# Side-chain changes in a nanobody designed against a calponin-homology domain

The target was a calponin-homology (CH) domain-containing protein from Pentapetalae, a group of flowering plants, and the sequence used may cover only part of it.

Target sequence: MATSIGIMDSAYFVGRNEILTWINNRLQLNLTRIEEAASGAVQCQMMDMTYPGVVPMHKVNFDAKTEYDMIQNYKVLQDVFNKLKIEKHIEVSRLVKGRPLDNLEFLQWLKRYCDSVNGGIMNENYNPVERRVKGGNRNVKGPKSSKSLQTNTMNYSGSGDSLSMN

The binder was a 122-residue nanobody (VHH), numbered sequentially rather than by an antibody scheme.

Starting sequence: QVQLVESGGGLVQAGASLRLSCAASGSMSGLIPVQMGWYRQAPGKQRELVAAIIVVVDITNYADSVKGRFTISRDRAKNMVYLQMNSLKPEDTAVYYCNFTFLEGPRALHSWGQGTQVTVSS

Folding the sequences together gives this model.
Amino acid sequence: MATSIGIMDSAYFVGRNEILTWINNRLQLNLTRIEEAASGAVQCQMMDMTYPGVVPMHKVNFDAKTEYDMIQNYKVLQDVFNKLKIEKHIEVSRLVKGRPLDNLEFLQWLKRYCDSVNGGIMNENYNPVERRVKGGNRNVKGPKSSKSLQTNTMNYSGSGDSLSMN
Amino acid sequence: QVQLVESGGGLVQAGASLRLSCAASGSMSGLIPVQMGWYRQAPGKQRELVAAIIVVVDITNYADSVKGRFTISRDRAKNMVYLQMNSLKPEDTAVYYCNFTFLEGPRALHSWGQGTQVTVSS
Repeated sequence: MATSIGIMDSAYFVGRNEILTWINNRLQLNLTRIEEAASGAVQCQMMDMTYPGVVPMHKVNFDAKTEYDMIQNYKVLQDVFNKLKIEKHIEVSRLVKGRPLDNLEFLQWLKRYCDSVNGGIMNENYNPVERRVKGGNRNVKGPKSSKSLQTNTMNYSGSGDSLSMN
Repeated sequence: QVQLVESGGGLVQAGASLRLSCAASGSMSGLIPVQMGWYRQAPGKQRELVAAIIVVVDITNYADSVKGRFTISRDRAKNMVYLQMNSLKPEDTAVYYCNFTFLEGPRALHSWGQGTQVTVSS
């Protein structure tokens, strides 16, 4: 993706790898495929990072594996969109099927929206790991985390895709 | 179309307090921001968030560097936002900007004030 292209056309050049990098760096996660975001939990936390505190994180399940559990995450997301008056239709039935192109398209939209709200200003005071732990995601730990779903990517995903933190 | 006017800045000694105010004027009628906030920009640095209110849920957020010293508040009836700044330090010297964030369809729109200078001498 090239930030020098005009403001309206950036979404067409944001590919799969840039979306994954965005998710992993911003939320301190280690996704390797777009389908892993089909659960809706990533989208919920992206909204929480954009508007810190807006998502009831205790209702977000980062371990959702069934379509039913994933649909519950998207219900949380829809409620957040309603509260914030966001007029974006969420194609939940398609997203939970894990189809890469459907999920990529929604995530591209989400990135454009979040970037628009952030206005190019980083929120360095948002701690995504702490936010998940306070929400009751038992498999996610704070500063001493080195486990599976933890966002500390040093040795978990191995070499090349763990650029975010050194 | 919306204009934000900050006030309350000035030159003060370290340890002093200031209260910044931000008022909306112009054709803002009928619009309710989703977020109100204070940002600051020191010379040679990027603009950074100081404090924000997420209006619909009335949640406040602060930069770590100001927690415990600054308090953001608002007047719900008048779409005004305030920043009480206590125990000021030379590091707080910056131009402080008010921002209201609105939603218009699928986009977030920002209104910025002109900024007010806060200078804290050591």

The target site comprised a loop around Tyr51, the stretch around Leu84, and a helix bearing Tyr113 together with the loop after it. Initially, the binder's CDR1 and CDR2 met Tyr51, with CDR2 also reaching Pro52 and Leu84. CDR3 lay against target Tyr113, Ser116 and Val117, and the framework against Ile121 and Asn125.

All structures and effects reported here were computed, and none was verified by measurement. Each trial was compared with the best design up to that point, termed the parent sequence.

## A108D

Relative to the parent sequence, A108D made the nanobody a far poorer predicted binder and was discarded. Ala108 in CDR3 had rested against target Ser116 and Val117, with its backbone hydrogen-bonded to Ser116. The variant could not be placed reliably on the target. A charged carboxylate probably suited this close, partly hydrophobic contact badly.

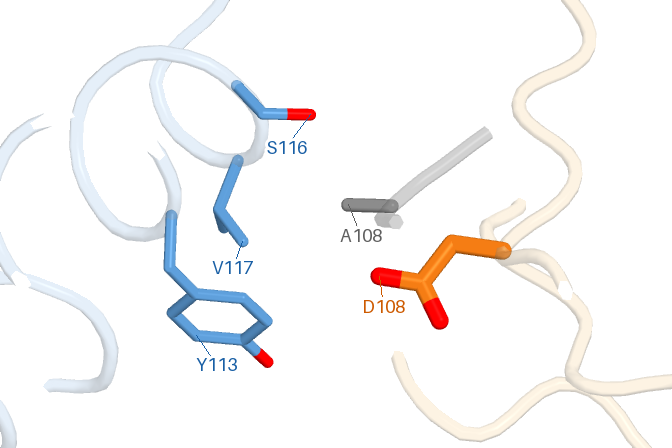
A108D, overlaid on the parent's pose near target Tyr113, Ser116 and Val117, with the old side chain gray, the new one orange and target residues blue. These views use one predicted model apiece and draw its polar contacts as dashes; the text follows the consensus of the predictions, so the two can differ.

## G105Y

With G105Y introduced, predicted affinity fell, so glycine was retained. Gly105 in CDR3 had made no consistent target contact, yet the variant had no dependable binding mode. The loop may have needed the flexibility or small size of glycine.

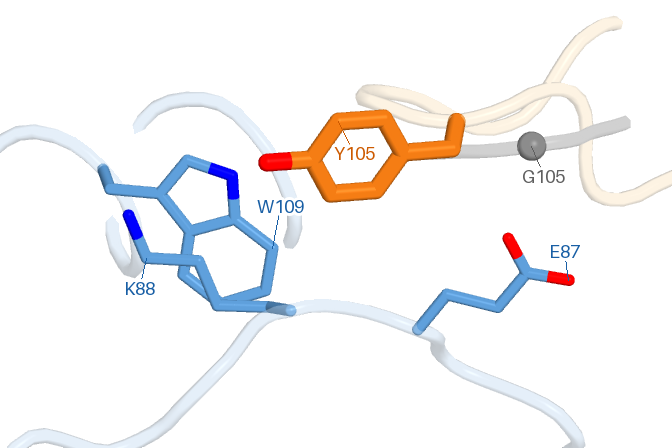
G105Y beside target Glu87, Lys88 and Trp109.

## I59V

The computed affinity conferred by I59V trailed far behind that of the parent sequence, which was kept. Ile59 in CDR2 had only grazed target Pro52, Gly53 and Val54, but shortening it left the complex poorly defined. Such light contacts did not explain so large a loss.

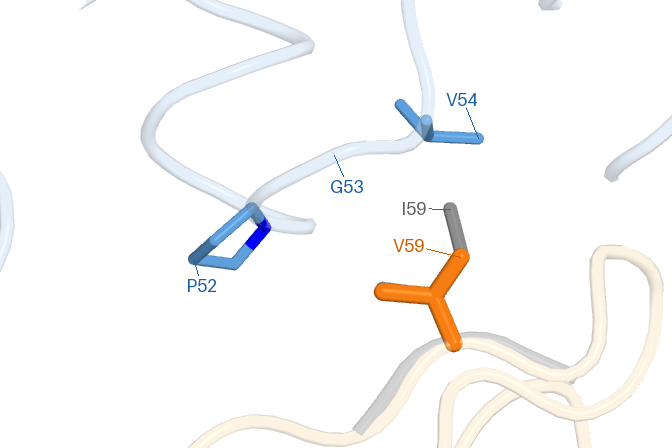
I59V, overlaid on the parent's pose near target Pro52, Gly53 and Val54.

## Q35K

For predicted binding, Q35K was roughly neutral and was not adopted. Gln35 in CDR1 had brushed target Thr50 and Tyr51, whereas lysine brushed Thr50 and Val117. Binder Val34 also lost its packing against Tyr51. The added charge found no evident partner.

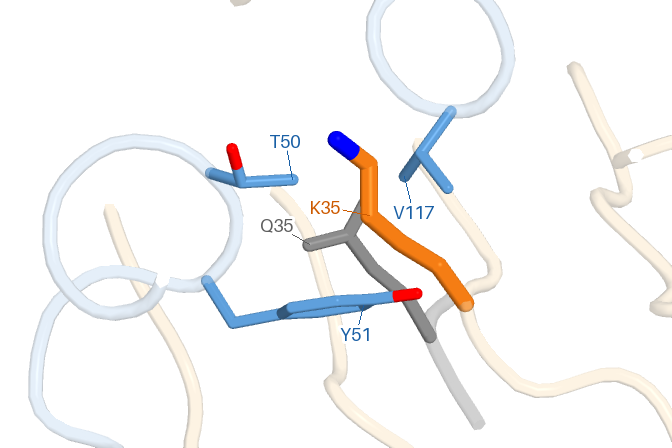
Q35K with target Thr50, Tyr51 and Val117.

## H110A

H110A made the nanobody a far better predicted binder and entered the parent sequence. His110 in CDR3 had packed against target Val117 and hydrogen-bonded to the backbone of Ser116 and Val117. Alanine made only glancing contact with Ser116 and Asn118, and the binder shifted on the target.

In the new position, binder Gln35 and Tyr39 hydrogen-bonded to target Asn118, with Tyr39 also packing against it. Binder Asp64 lost its backbone hydrogen bond to Asn125, and Ala108 lost both its bond to Ser116 and its contact with Val117. The histidine, despite its own interactions, had apparently obstructed a more favorable fit around Asn118.

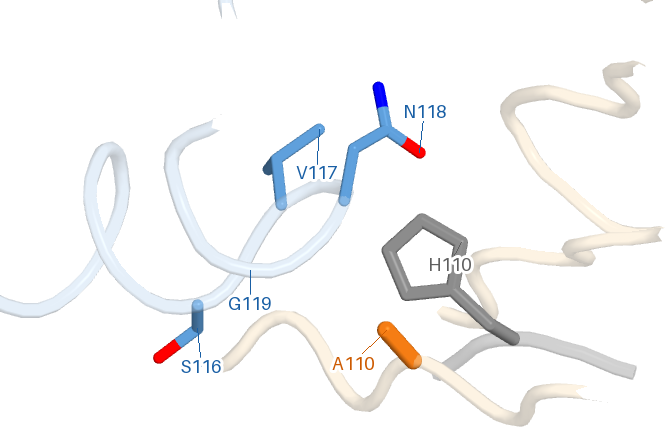
H110A alongside target Ser116, Val117, Asn118 and Gly119.

## I54L

With I54L, modelled affinity dropped sharply, and the change was rejected. Ile54 in CDR2 had packed against target Tyr51. Leucine kept that contact and also reached Val54 and Leu84, but binder Leu103 lost contact with target Ile86. Because these side chains are isomers, the loss probably reflected shape: moving the branch point may have disturbed the neighboring packing.

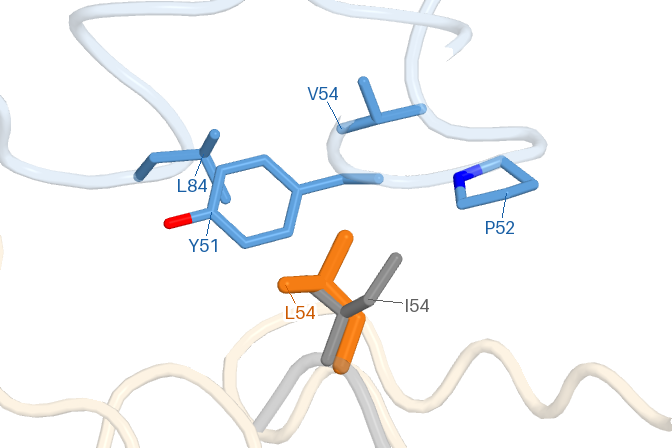
I54L among target Tyr51, Pro52, Val54 and Leu84.

## P106Y

The predicted affinity conferred by P106Y about equalled that of the parent sequence, so proline stayed. Pro106 in CDR3 had lain against target Lys88 and Trp109, with a backbone hydrogen bond to Trp109. Tyrosine preserved the packing but not the bond. Its broader ring may have offset that loss.

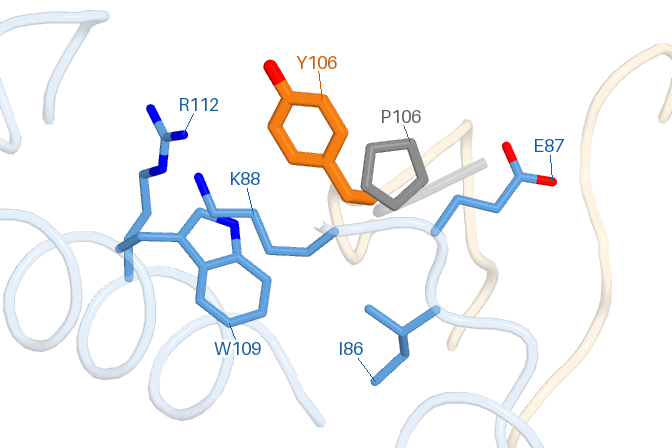
P106Y near target Ile86, Glu87, Lys88, Trp109 and Arg112.

## G105I + A108F

G105I + A108F was strongly detrimental to predicted binding, and neither change was kept. In the parent's CDR3, Gly105 had lightly touched target Glu87 and Ala108 had packed against Tyr113. No reliable complex emerged for the variant. Crowding was plausible, since earlier enlargements at each position had also fared poorly, but the effect could not be assigned to either change.

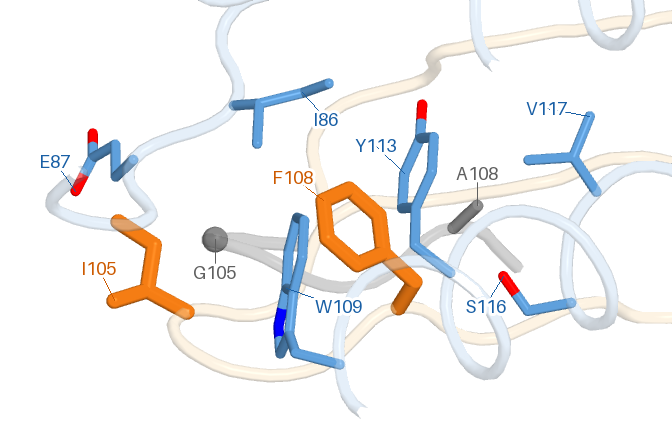
G105I + A108F with target Ile86, Glu87, Trp109, Tyr113, Ser116 and Val117.

## T101A

Relative to the parent sequence, T101A gave a poorer predicted binder and was set aside. Thr101 in CDR3 had packed against target Val117 and hydrogen-bonded to Asn118, whereas alanine kept only the packing. Binder Gln35 and Tyr39 also lost their interactions with Asn118, although Asp64 regained its bond to Asn125. The threonine hydroxyl therefore appeared to support the wider network around Asn118.

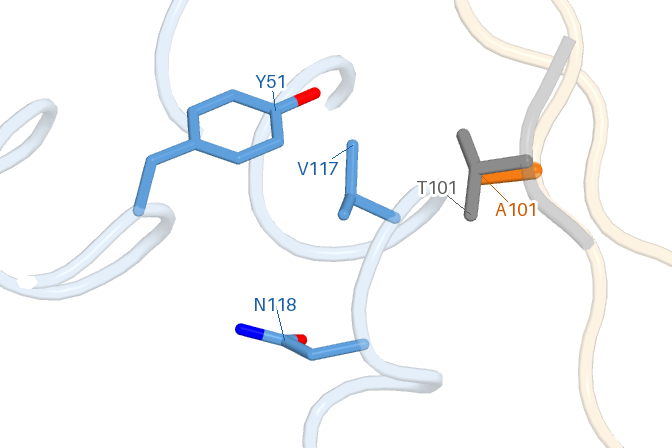
T101A beside target Tyr51, Val117 and Asn118.

## V56T + T60I

With V56T + T60I introduced, predicted affinity rose, and both CDR2 changes joined the parent sequence. Like valine, Thr56 packed against target Leu84, but it added a hydrogen bond to the backbone of Lys83. Binder Ile32 also gained packing against target Lys85. Position 60 had no consistent target contact before or after. A hydroxyl on a valine-sized side chain offered a plausible explanation, but neither change was tested alone.

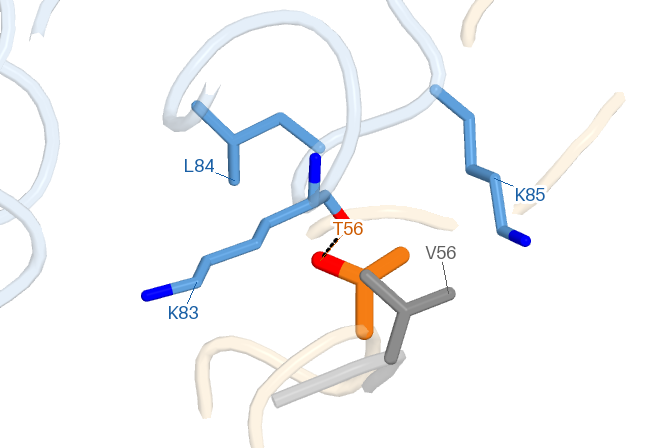
V56T with target Lys83, Leu84 and Lys85.

## I59F

The modelled affinity conferred by I59F fell far short of the parent's, so isoleucine remained. Phenylalanine packed against target Gly53, replacing the light contacts with Pro52, Gly53 and Val54. Elsewhere, binder Leu49 lost contact with target Asn123, and Thr101 lost its hydrogen bond to Asn118. Together with I59V, this suggested that the position needed isoleucine's particular size and shape, perhaps to seat CDR2.

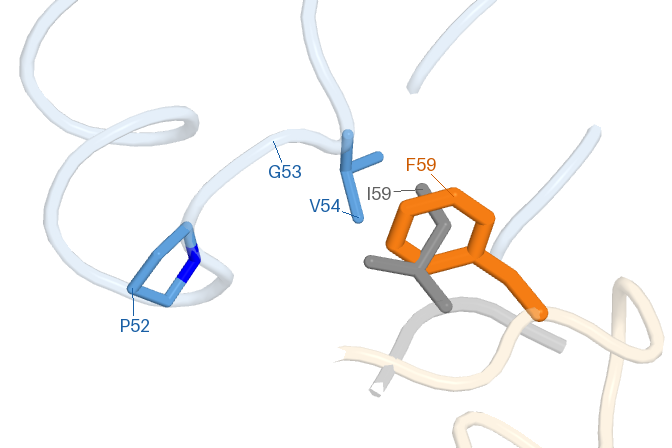
I59F next to target Pro52, Gly53 and Val54.

## R107L

For predicted binding, R107L was detrimental and was not carried forward. Arg107 in CDR3 had skimmed target Tyr113. Leucine instead packed against Arg112, and binder Ala108 recovered its backbone bond to Ser116. However, binder Ile32 lost its packing with target Lys85, as did Thr56 with Leu84. These more distant losses may have outweighed the local gains.

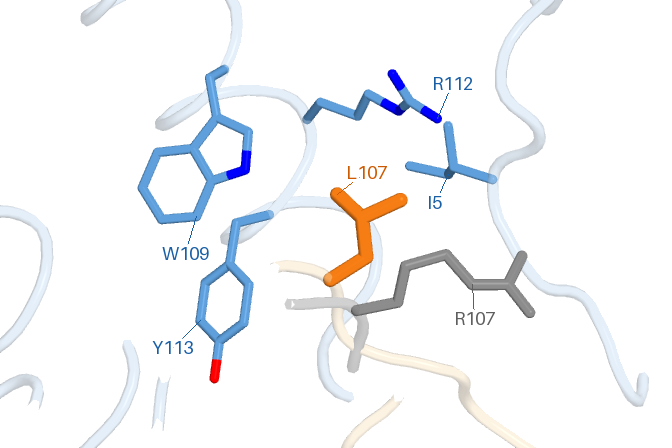
R107L near target Ile5, Trp109, Arg112 and Tyr113.

## I32V

I32V produced an essentially equivalent predicted binder, and the parent sequence was retained. Ile32 in CDR1 had packed against target Lys85, which the shorter valine scarcely reached. That contact seemingly contributed little by itself.

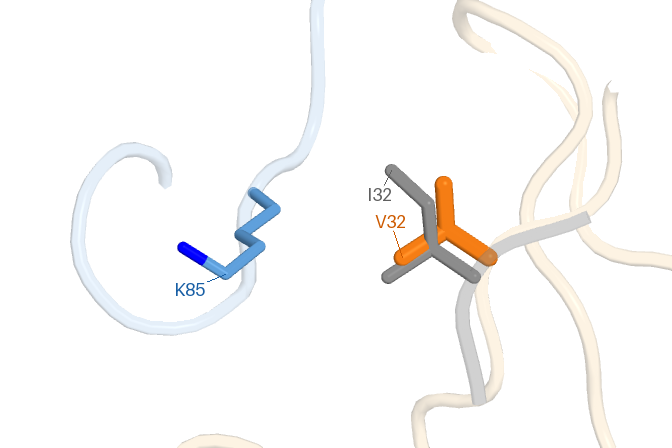
I32V beside target Lys85.

## V57P

With V57P, computed affinity fell steeply, and the change was dropped. Val57 in CDR2 had packed against target Lys83. Proline touched both Lys83 and Val54, and binder Ile59 gained packing against Gly53. However, the adjacent Thr56 lost its hydrogen bond to Lys83 and its contact with Leu84. Proline's constrained backbone and missing amide hydrogen may have distorted the loop.

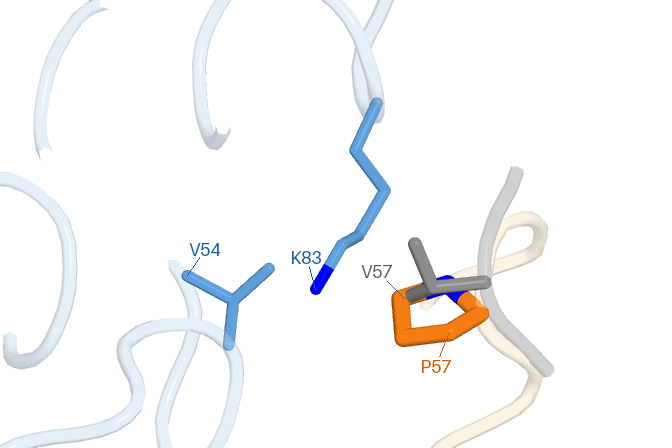
V57P with target Val54 and Lys83.

## L103V

The predicted affinity conferred by L103V exceeded that of the parent sequence, and the change was kept. Leu103 in CDR3 had packed against target Lys85, Ile86 and Tyr113, and valine retained the Ile86 and Tyr113 contacts. Binder Gly105 gained a backbone-to-backbone hydrogen bond with target Glu87, while Thr56 lost its packing against Leu84. The shorter side chain may have let CDR3 settle closer to the target backbone.

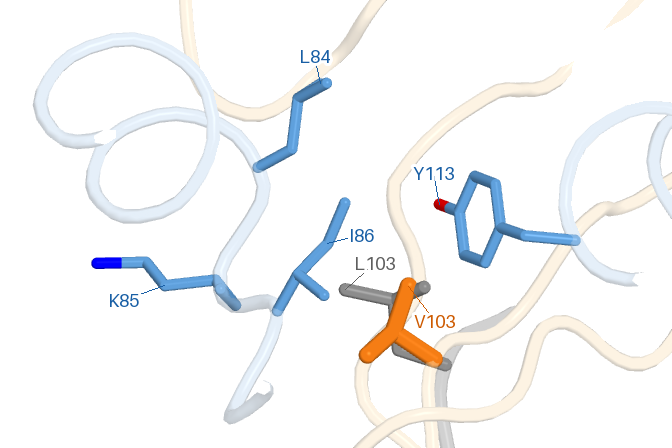
L103V among target Leu84, Lys85, Ile86 and Tyr113.

## Final design

The best design carried V56T + T60I + L103V + H110A. It was predicted to bind far better than the starting design, with a confidently modelled interface.

Final sequence: QVQLVESGGGLVQAGASLRLSCAASGSMSGLIPVQMGWYRQAPGKQRELVAAIIVTVDIINYADSVKGRFTISRDRAKNMVYLQMNSLKPEDTAVYYCNFTFVEGPRALASWGQGTQVTVSS

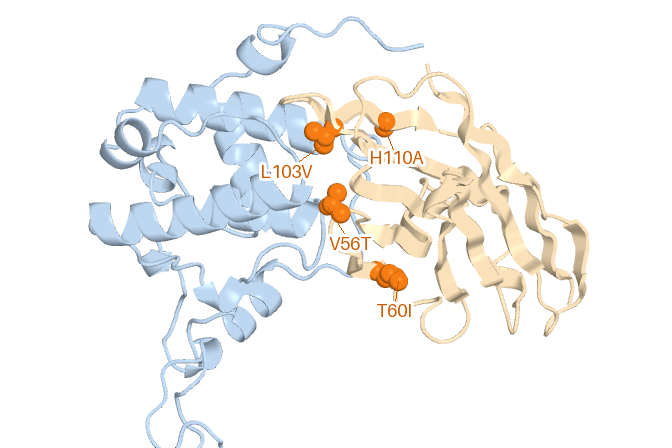
The final complex, with the target pale blue, the binder pale orange and side chains differing from the start shown as orange spheres.

## What the predictions favored at this site

The predictions favored polar partners around target Asn118, supplied by binder Gln35, Tyr39 and Thr101, with a small residue at position 110 apparently allowing that arrangement. Nonpolar packing surrounded this network: binder Val34 and Ile54 met target Tyr51, Val103 met Ile86 and Tyr113, and Tyr39 and Trp112 met Ile121.

The target's backbone provided further anchors, at Pro52 for binder Asn61, Lys83 for Thr56 and Glu87 for Gly105. The preferred side chains were isoleucine at binder positions 54 and 59, valine at 103, glycine at 105 and alanine at 108. Threonine at 56 was favorable in combination with Ile60, while positions 32 and 106 tolerated the alternatives tried.

The predictions disfavored bulk at binder positions 105 and 110, an acid at 108, proline at 57, leucine at 107 and removal of the Thr101 hydroxyl. Added local contact was a poor guide, because it repeatedly came with losses elsewhere in the interface.